# Reading an antibody interface on a response regulatory domain

A phenylalanine sits at the start of a helical stretch in the target, a response regulatory domain-containing protein from Actinomycetes. Around it lies a site of helical prolines, a short strand and loops rich in charged residues. The binder is an antibody Fv with a heavy chain (HC) and a light chain (LC). All structures and outcomes here are computed predictions, not measurements.

Target sequence: MTNVLVLGRERHLVDASIAIITENGFQAIGVTRDEEAFALLDTGQFAAVLVGSGVEFASRPPVKRHAAPHGTVVLEARRVPMQTVQEHVRDEIVPQLRQL

Starting design: VH: EVQLVESGGGLVQPGGSLRLSCAASGFSFSDGETNWVRQAPGKGLEWVGEINNNGLITTTHYAESVKGRFTISRDDSKNSLYLQMNSLKTEDTAVYYCARELAEFDEDDDEWDFSEPWGQGTTVTVSS VL: DIVMTQTPLSLSVTPGQPASISCKSSQSLEQSDSNTNLNWVLQKPGQSPQRLIYEASNRDSGVPDRFSGSGSGTDFTLKISRVEAEDVGVYYCMQFMYPQTFGQGTKLEIK

In silico complex, binder last:
């Protein structure tokens, strides 16, 4: 089963993302702090990391740096203003996970 | 040294087509987000579109004013982006820029340096 | 589309004096994940635009510390603590939610 790390800032949105990812046949765990994400990425156990749209621009290059040695794909959420987190994950993120 | 260079601008009649290029050095277009932005004579900045590549897929988005007429594409072998402009209108007259967000790790400080290089721009004139 | 409104549209400042530029958005630039999608860009005369501030308050590398950004939600401010001659140009706020939009610009001149 593909294992996905979710990094976001609001716990309830991270949990909503996890719920949809797991409903679609993947494994997921989520964190809200960069340090926690780095430690988990460094284990090399994830096929992908989903970076929520609320994660600061400055946090994204370090995430990519921690993911790259393990071949972990970085998926950056890019919601339009009217799109919910759930809609974005279901319609845009899950299809990308299936390509892994 | 990081650099972006736009080219391909020129004079074209309404209804015509033109292809702009944005060539990069010092970084790769193969991942990340790059934007096209234009500036009509004596006017402000206007976003034209973006291309984003996450290593799995490439996505593009466009301003409503150009949607269906403009297409952004990437050629990794030349480390270049293209803006294909069709059905040009006089209101498309502008200087066109490409811009890319960059982050570089500074080993001297153990800190990330953030920047947004822009090219020098290329001029498109749509006139009868 | 999110409309970005800058005030003033033009500013004439004596060197050494402070300057302040306001930018208001038609809706919040803080997504439900709590980041701020607002940049400040300067275009000096005859030059390409250059980013000064990202995410409302962070200076790009090499930007002088006399530039500072603040604000949240829909109200944002760029301040220059002491204007220098090299600061002349047009300042834009821009939001980078989809679709991205710029303010109309604020022209800063030295008097």
């Amino acid at each position: 089963m593909t294992n996905v790390l979710v990094l976001g800032r609001e716990r309830h949105l991270v949990d909503a993302s996890i719920a949809i990812i797991t409903e679609n046949g993947f494994q997921a765990i989520g964190v809200t702090r960069d340090e926690e994400a780095f430690a988990l990425l460094d284990t090399g156990q994830f096929a992908a990391v989903l970076v929520g749209s609320g994660v600061e621009f400055a946090s994204r290059p370090p995430v990519k740096r921690h993911a790259a040695p393990h071949g972990t794909v970085v998926l950056e959420a890019r919601r339009v203003p009217m799109q919910t987190v759930q809609e974005h994950v279901r319609d845009e993120i899950v299809p990308q996970l299936r390509q892994l | 040294e990081v650099q972006l260079v736009e080219s391909g601008g020129g004079l074209v009649q309404p209804g015509g087509s033109l292809r702009l290029s944005c060539a990069a050095s010092g970084f790769s277009f193969s991942d990340g987000e790059t934007n096209w932005v234009r500036q009509a004579p004596g006017k402000g900045l206007e976003w034209v579109g973006e291309i984003n590549n996450n290593g799995l897929i490439t996505t593009t988005h466009y301003a409503e004013s150009v949607k269906g007429r403009f297409t952004i594409s990437r050629d990794d072998s030349k480390n270049s982006l293209y803006l294909q402009m069709n059905s040009l209108k006089t209101e498309d007259t502008a200087v066109y820029y490409c811009a890319r967000e960059l982050a570089e790790f500074d080993e001297d400080d153990d800190e990330w340096d953030f920047s947004e290089p822009w090219g020098q721009g290329t001029t498109v004139t749509v006139s009868s | 589309d999110i409309v970005m409104t800058q005030t003033p549209l033009s500013l004439s400042v004596t060197p050494g004096q402070p300057a302040s530029i306001s930018c208001k958005s038609s809706q919040s630039l803080e997504q439900s994940d709590s980041n701020t999608n607002l940049n400040w860009v300067l275009q000096k005369p005859g030059q390409s635009p250059q980013r000064l501030i990202y995410e409302a308050s962070n200076r790009d590398s090499g930007v002088p510390d006399r530039f500072s950004g603040s604000g949240s939600g829909t109200d944002f401010t760029l301040k220059i603590s002491r204007v220098e001659a090299e600061d002349v140009g047009v300042y834009y706020c821009m939001q980078f939610m989809y679709p991205q939009t710029f303010g109309q610009g604020t022209k800063l001149e030295i008097k």

Numbering runs sequentially along each chain, without an antibody scheme. Binder residues carry HC or LC, and unprefixed residues belong to the target.

In the starting model, CDR-H3 lies along Phe57, Pro61 and Arg65, CDR-H2 reaches Gln96, and CDR-L1 meets the loop around Gly54. Two HC glutamates pair with Arg78. Each step mutates the reference, the best design so far, and is judged against it.

## Step 1. HC Trp112

Changing HC tryptophan 112 to phenylalanine is predicted to be harmless. Both rings rest against Pro61, Pro62 and Arg65, suggesting that a single aromatic ring covers this patch adequately. With nothing gained, the reference keeps tryptophan.

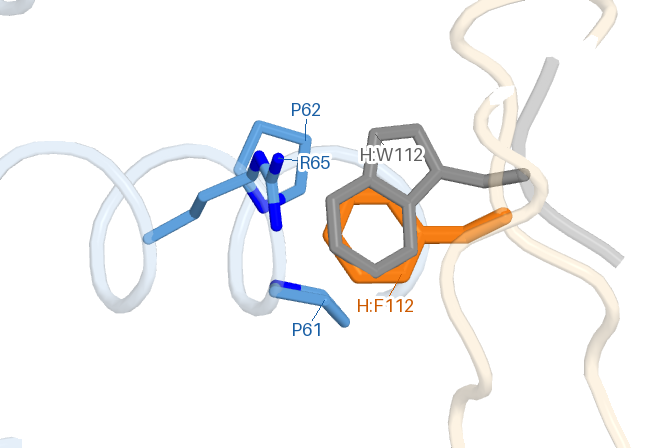
HC tryptophan 112 (gray) to phenylalanine (orange), with target Pro61, Pro62 and Arg65 in blue. Here and below, any dashes link polar atoms that lie close in one sampled model; a bond that most other predictions lack is treated as absent in the text.

## Step 2. HC Phe105 and LC Glu55

Together, HC phenylalanine 105 to tyrosine and LC glutamate 55 to isoleucine are expected to hurt badly. In the reference, HC Phe105 leans on Arg65, while LC Glu55 touches Glu56 and Phe57 and hydrogen-bonds to the Phe57 backbone. Isoleucine cannot make that bond, but the variant has no reliable pose, and neither mutation can be blamed alone.

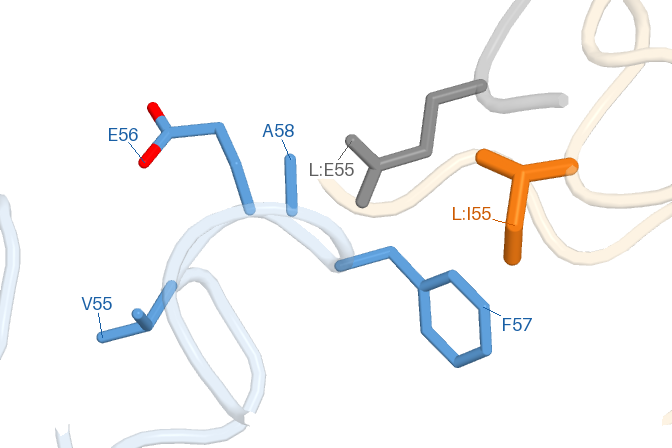
LC glutamate 55 to isoleucine, beside target Val55 through Ala58.

## Step 3. LC Asp33

LC aspartate 33 to methionine is predicted to make little difference. The aspartate only grazes Glu10, Leu13, Ser53 and Gly54, and methionine merely brushes Glu10. Nearby, LC Ser32 gains a hydrogen bond to the Gly54 backbone and LC Ser34 one to Glu56, without evident net benefit. The reference stands.

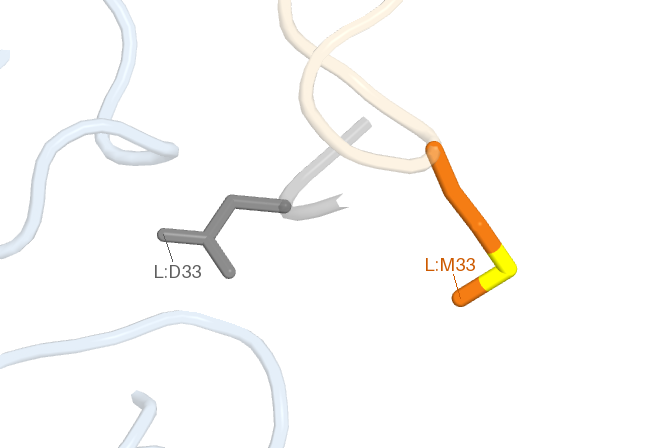
LC aspartate 33 to methionine, with the old binder overlaid on the new pose and no target residue near enough to draw.

## Step 4. HC Phe114

Mutating HC phenylalanine 114 to isoleucine is predicted to be very harmful. The CDR-H3 ring spans Phe57, Ala58 and Pro61, and without it the binder cannot be placed confidently. Isoleucine is hydrophobic too, but its branched shape probably cannot replace a broad, flat face.

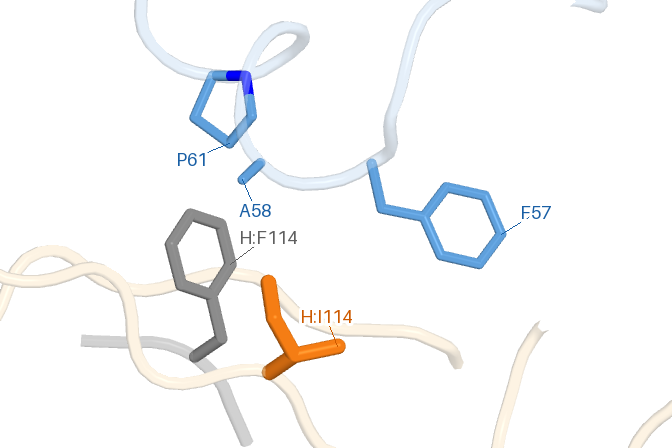
HC phenylalanine 114 to isoleucine, with target Phe57, Ala58 and Pro61.

## Step 5. LC Asn35 and LC Tyr54

LC asparagine 35 to aspartate, paired with LC tyrosine 54 to phenylalanine, is predicted to be harmless. The aspartate gives up hydrogen bonds to the Ser53 and Val55 backbones, and both LC residue 54 and HC Phe114 lose steady contact with Phe57. Meanwhile LC Asp33 settles against Glu10. The contacts do not explain why these losses cost so little. The pair is not kept.

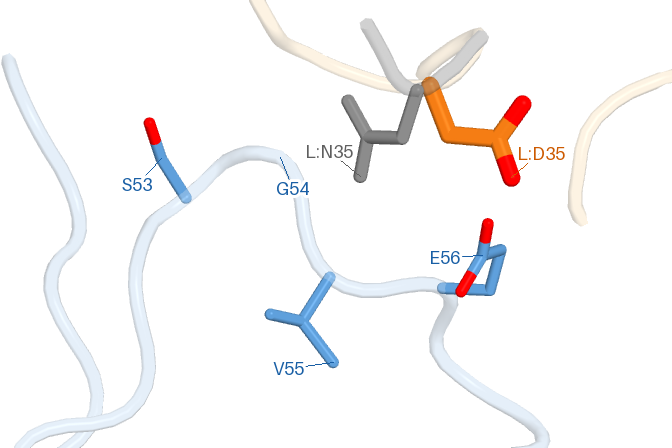
LC asparagine 35 to aspartate, beside target Ser53 through Glu56.

## Step 6. HC Ala103

HC alanine 103 to phenylalanine is expected to hurt severely. The alanine's methyl group sits directly against Pro61, so a ring plausibly crowds the helix. No trustworthy pose emerges to confirm a clash.

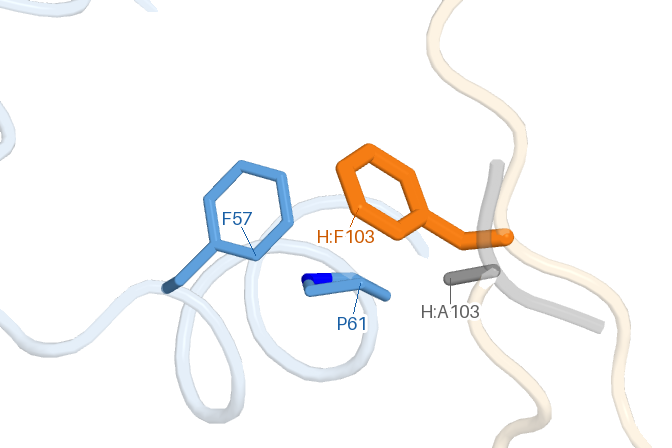
HC alanine 103 to phenylalanine, near target Phe57 and Pro61.

## Step 7. HC Phe105

Taking HC phenylalanine 105 to glycine is predicted to be harmful. The ring lies against Arg65, and aromatic faces generally suit arginine's long chain and flat, charged tip. Glycine removes that surface and may loosen CDR-H3, though the variant's placement is uncertain.

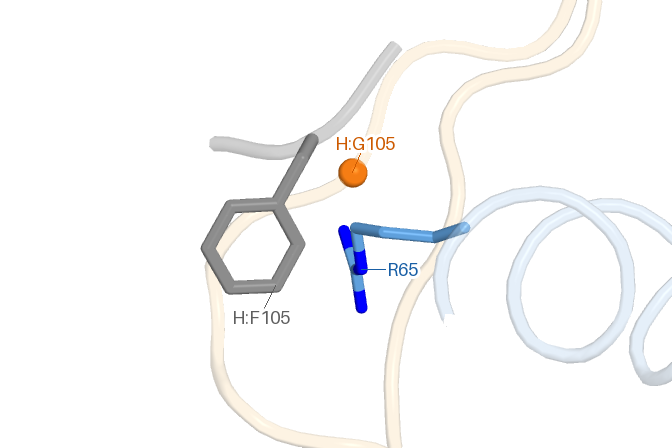
HC phenylalanine 105 to glycine, with target Arg65.

## Step 8. HC Asn53

HC asparagine 53 to proline is expected to help. Neither residue touches the target steadily, but the neighbors gain contacts. HC Asn54 now meets Glu76 and hydrogen-bonds to its backbone, while HC Gly55 forms a backbone-to-backbone hydrogen bond with Val74. Proline restricts backbone rotation and may hold CDR-H2 in a shape that matches the target's strand. This variant becomes the reference.

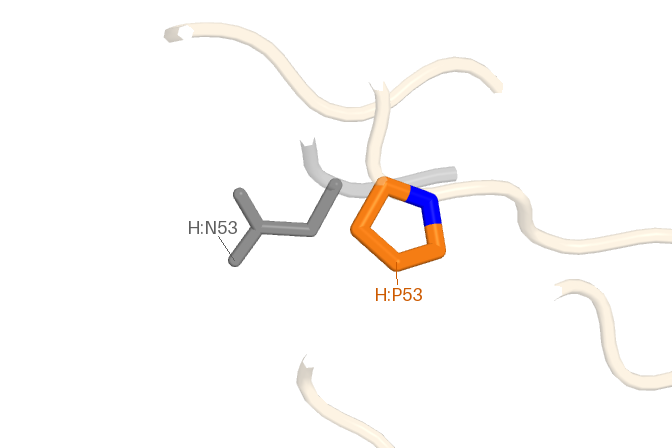
HC asparagine 53 to proline, with no target residue close enough to show.

## Step 9. HC Phe114

The mutation of HC phenylalanine 114 to histidine is predicted to be strongly harmful. In the current reference the ring covers Ala58 and Pro61, whereas histidine yields no dependable pose. Histidine is flat but polar, and the isoleucine of step 4 is nonpolar but branched, so this spot seems to need both flatness and hydrophobicity.

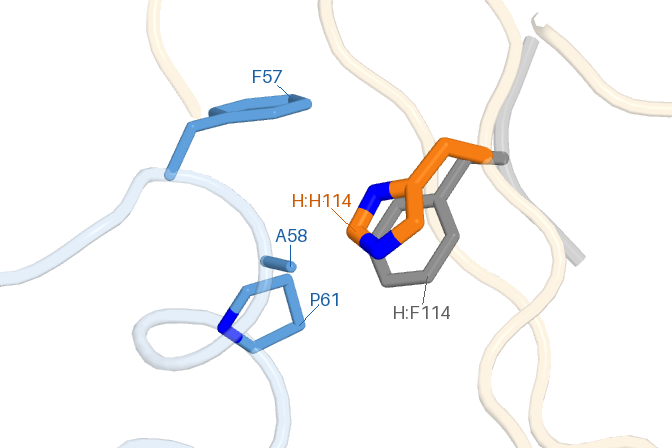
HC phenylalanine 114 to histidine, with target Phe57, Ala58 and Pro61.

## Step 10. HC Gly32

Changing HC glycine 32 to aspartate is expected to hurt. This CDR-H1 position goes from no stable contact to a salt bridge with Lys64, but the bridges from HC Glu33 to Arg78 and HC Glu107 to Arg65 disappear. The new pairing, or the loss of glycine's flexibility, may shift the loops. A new contact must be weighed against what it displaces.

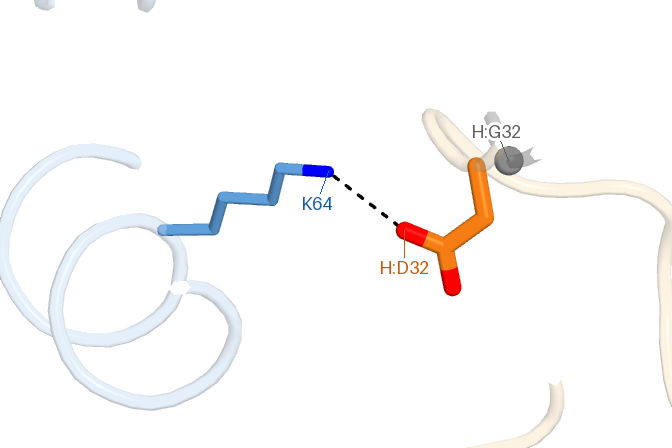
HC glycine 32 to aspartate, with target Lys64.

## Step 11. LC Ser34 and LC Pro99

LC serine 34 to methionine and LC proline 99 to serine are jointly predicted to be helpful. Where serine only skims Arg9, Gly54 and Glu56, the longer methionine lies against Arg9 and Glu56, perhaps along their nonpolar stems. LC residue 99 has no steady contact in either form, but its neighbor LC Tyr98 gains a hydrogen bond from its backbone to Arg78. LC Asn35 also reaches Glu56. The credit cannot be divided, and both mutations enter the reference.

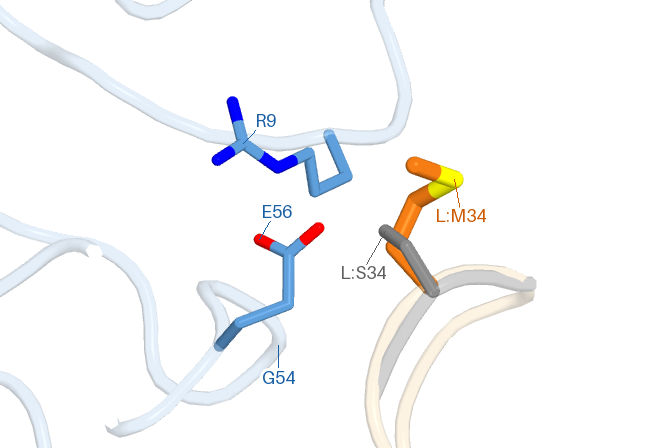
LC serine 34 to methionine, with target Arg9, Gly54 and Glu56.

## Step 12. HC Glu50

HC glutamate 50 to valine is predicted to be harmful. The glutamate forms a salt bridge with Arg78, while the short, uncharged valine makes no lasting contact. Losing that charge pair is the likely cost.

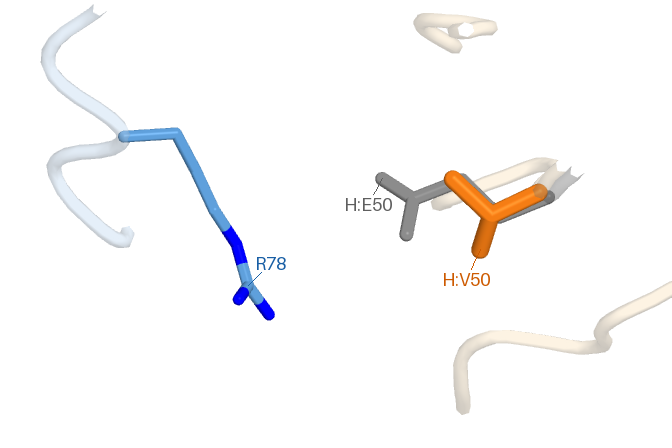
HC glutamate 50 to valine, with target Arg78.

## Step 13. LC Asn35

Mutating LC asparagine 35 to serine is expected to hurt greatly. Serine still touches Gly54 but no longer Glu56. The hydrogen bonds from LC Ser32 to Gly54 and LC Tyr98 to Arg78 vanish, as does the HC Leu56 contact with Val73. Since asparagine-sized aspartate is tolerated within the pair in step 5, reach may matter more here than the amide itself.

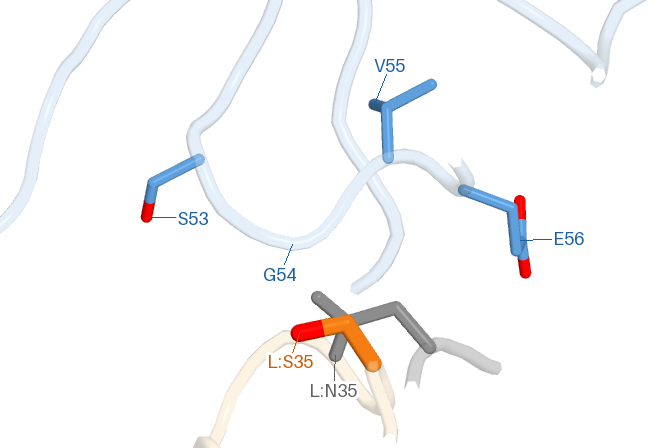
LC asparagine 35 to serine, beside target Ser53 through Glu56.

## Step 14. HC Glu101

HC glutamate 101 to methionine is predicted to be highly harmful. Both side chains press against Phe57, so the contacts leave this result unexplained. The carboxylate might help organize the binder's own CDR-H3.

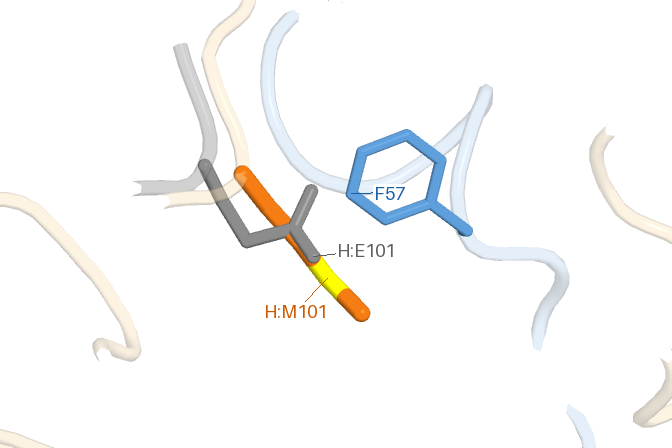
HC glutamate 101 to methionine, with target Phe57.

## Step 15. LC Glu55

Switching LC glutamate 55 to tyrosine is expected to hurt a great deal. Tyrosine stays against Phe57 but forfeits the Glu56 contact and the hydrogen bonds to the Phe57 and Ala58 backbones. LC Met34 leaves Arg9, and LC Asn35 trades its Gly54 contact for a bond to the Val55 backbone. Exposed backbone NH groups at the start of a helix suit a carboxylate, which probably explains the preference for glutamate and would also fit step 2.

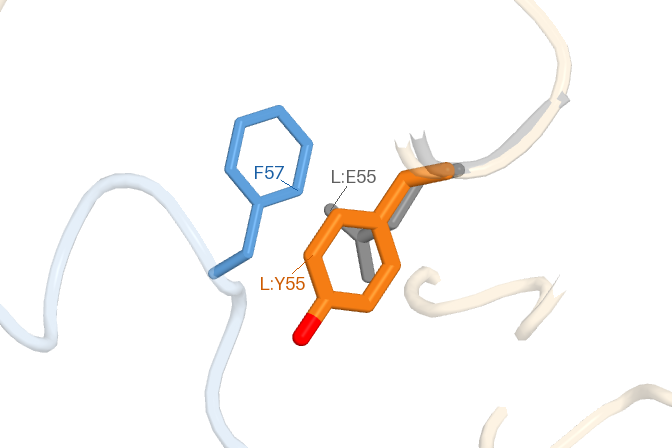
LC glutamate 55 to tyrosine near target Phe57, with the old binder overlaid on the new pose.

## Step 16. LC Tyr54

LC tyrosine 54 to threonine is predicted to be very harmful. This framework position still touches Phe57, yet LC Ser32 loses its bond to Gly54 and LC Asn35 parts from Glu56. With phenylalanine tolerated in the step 5 pair, a reasonable inference is that the ring's bulk helps seat the light chain.

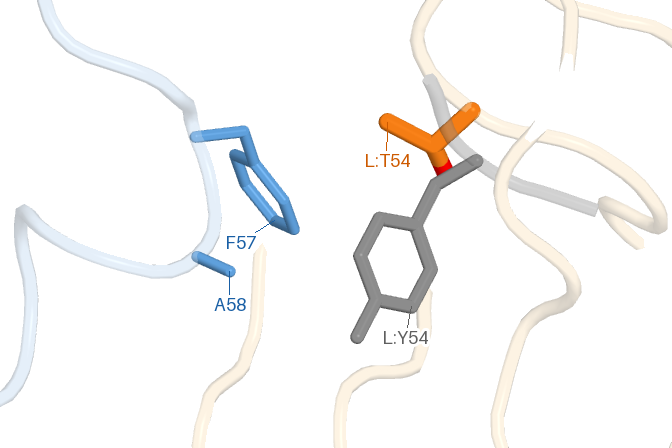
LC tyrosine 54 to threonine, with target Phe57 and Ala58.

## Step 17. HC Asn54 and LC Tyr54

Combining HC asparagine 54 to valine with LC tyrosine 54 to threonine is expected to hurt severely. Valine's side chain cannot reproduce the asparagine's hydrogen bond to the Glu76 backbone, and the complex cannot be modelled reliably. However, the LC mutation beside Phe57 is very damaging alone, so valine's own effect remains unknown.

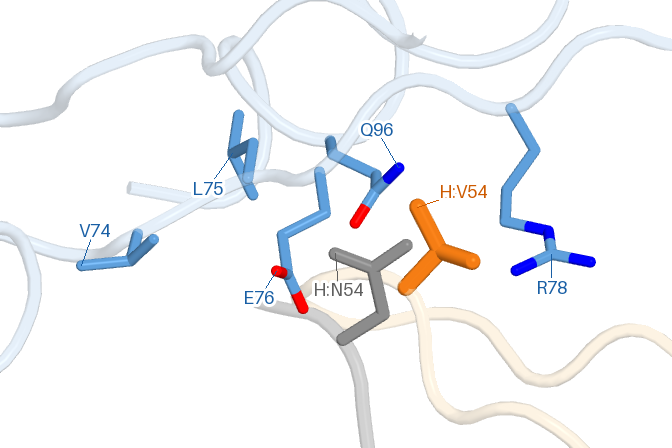
HC asparagine 54 to valine, with target Val74, Leu75, Glu76, Arg78 and Gln96.

## Step 18. HC Asn52

HC asparagine 52 to lysine is predicted to be helpful. Asparagine hardly reaches Glu76, whereas the longer, positive lysine forms a salt bridge with it, the probable source of the gain. The HC Asn54 backbone also bonds to Gln96, and LC Phe96 meets Phe57, although LC Asp33 comes close to the like-charged Glu10. The lysine joins the reference.

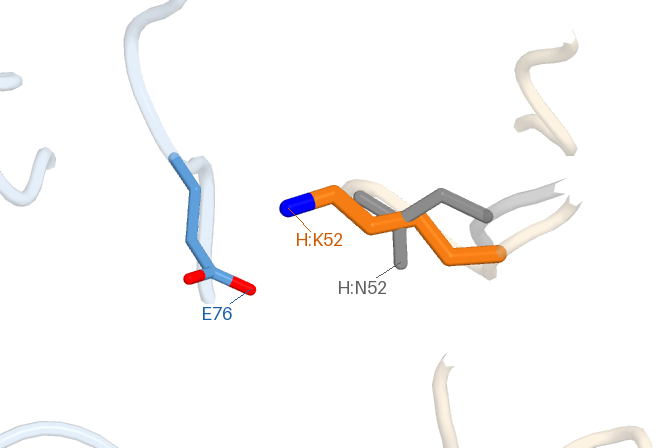
HC asparagine 52 to lysine, with target Glu76.

## The best design and what the target favors

The best design carries HC asparagine 52 to lysine, HC asparagine 53 to proline, LC serine 34 to methionine and LC proline 99 to serine. It is predicted to be far better than the start, with a confidently modelled interface.

Final design: VH: EVQLVESGGGLVQPGGSLRLSCAASGFSFSDGETNWVRQAPGKGLEWVGEIKPNGLITTTHYAESVKGRFTISRDDSKNSLYLQMNSLKTEDTAVYYCARELAEFDEDDDEWDFSEPWGQGTTVTVSS VL: DIVMTQTPLSLSVTPGQPASISCKSSQSLEQSDMNTNLNWVLQKPGQSPQRLIYEASNRDSGVPDRFSGSGSGTDFTLKISRVEAEDVGVYYCMQFMYSQTFGQGTKLEIK

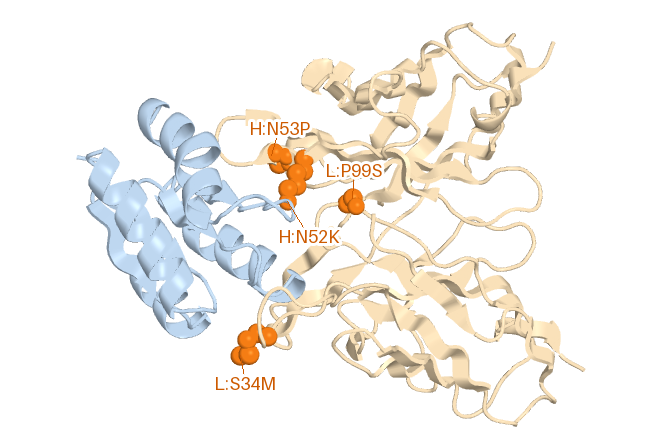
The whole final complex, with the target pale blue, the binder pale orange and side chains that differ from the start as orange spheres.

On the helical face from Phe57 to Arg65, the predictions favor nonpolar rings: phenylalanine at HC 105 and HC 114, and tryptophan or phenylalanine at HC 112. They also favor a small residue at HC 103, against Pro61. Around Phe57, they prefer glutamate at HC 101, an aromatic ring at LC 54, and glutamate at LC 55 to accept backbone hydrogen bonds.

Along the strand, the models favor lysine at HC 52 opposite Glu76 and proline at HC 53, apparently to shape the loop. Glutamate is preferred to valine at HC 50, although in the final model Arg78 is held by HC His61 and LC Tyr98 instead. At the Gly54 loop, LC 35 seems to need asparagine's reach, and methionine at LC 34 is favored in combination with serine at LC 99.

The predictions argue against adding bulk at HC 103, stripping away the interface rings, replacing these glutamates with hydrophobic residues, and gaining a salt bridge at HC 32 at the expense of others.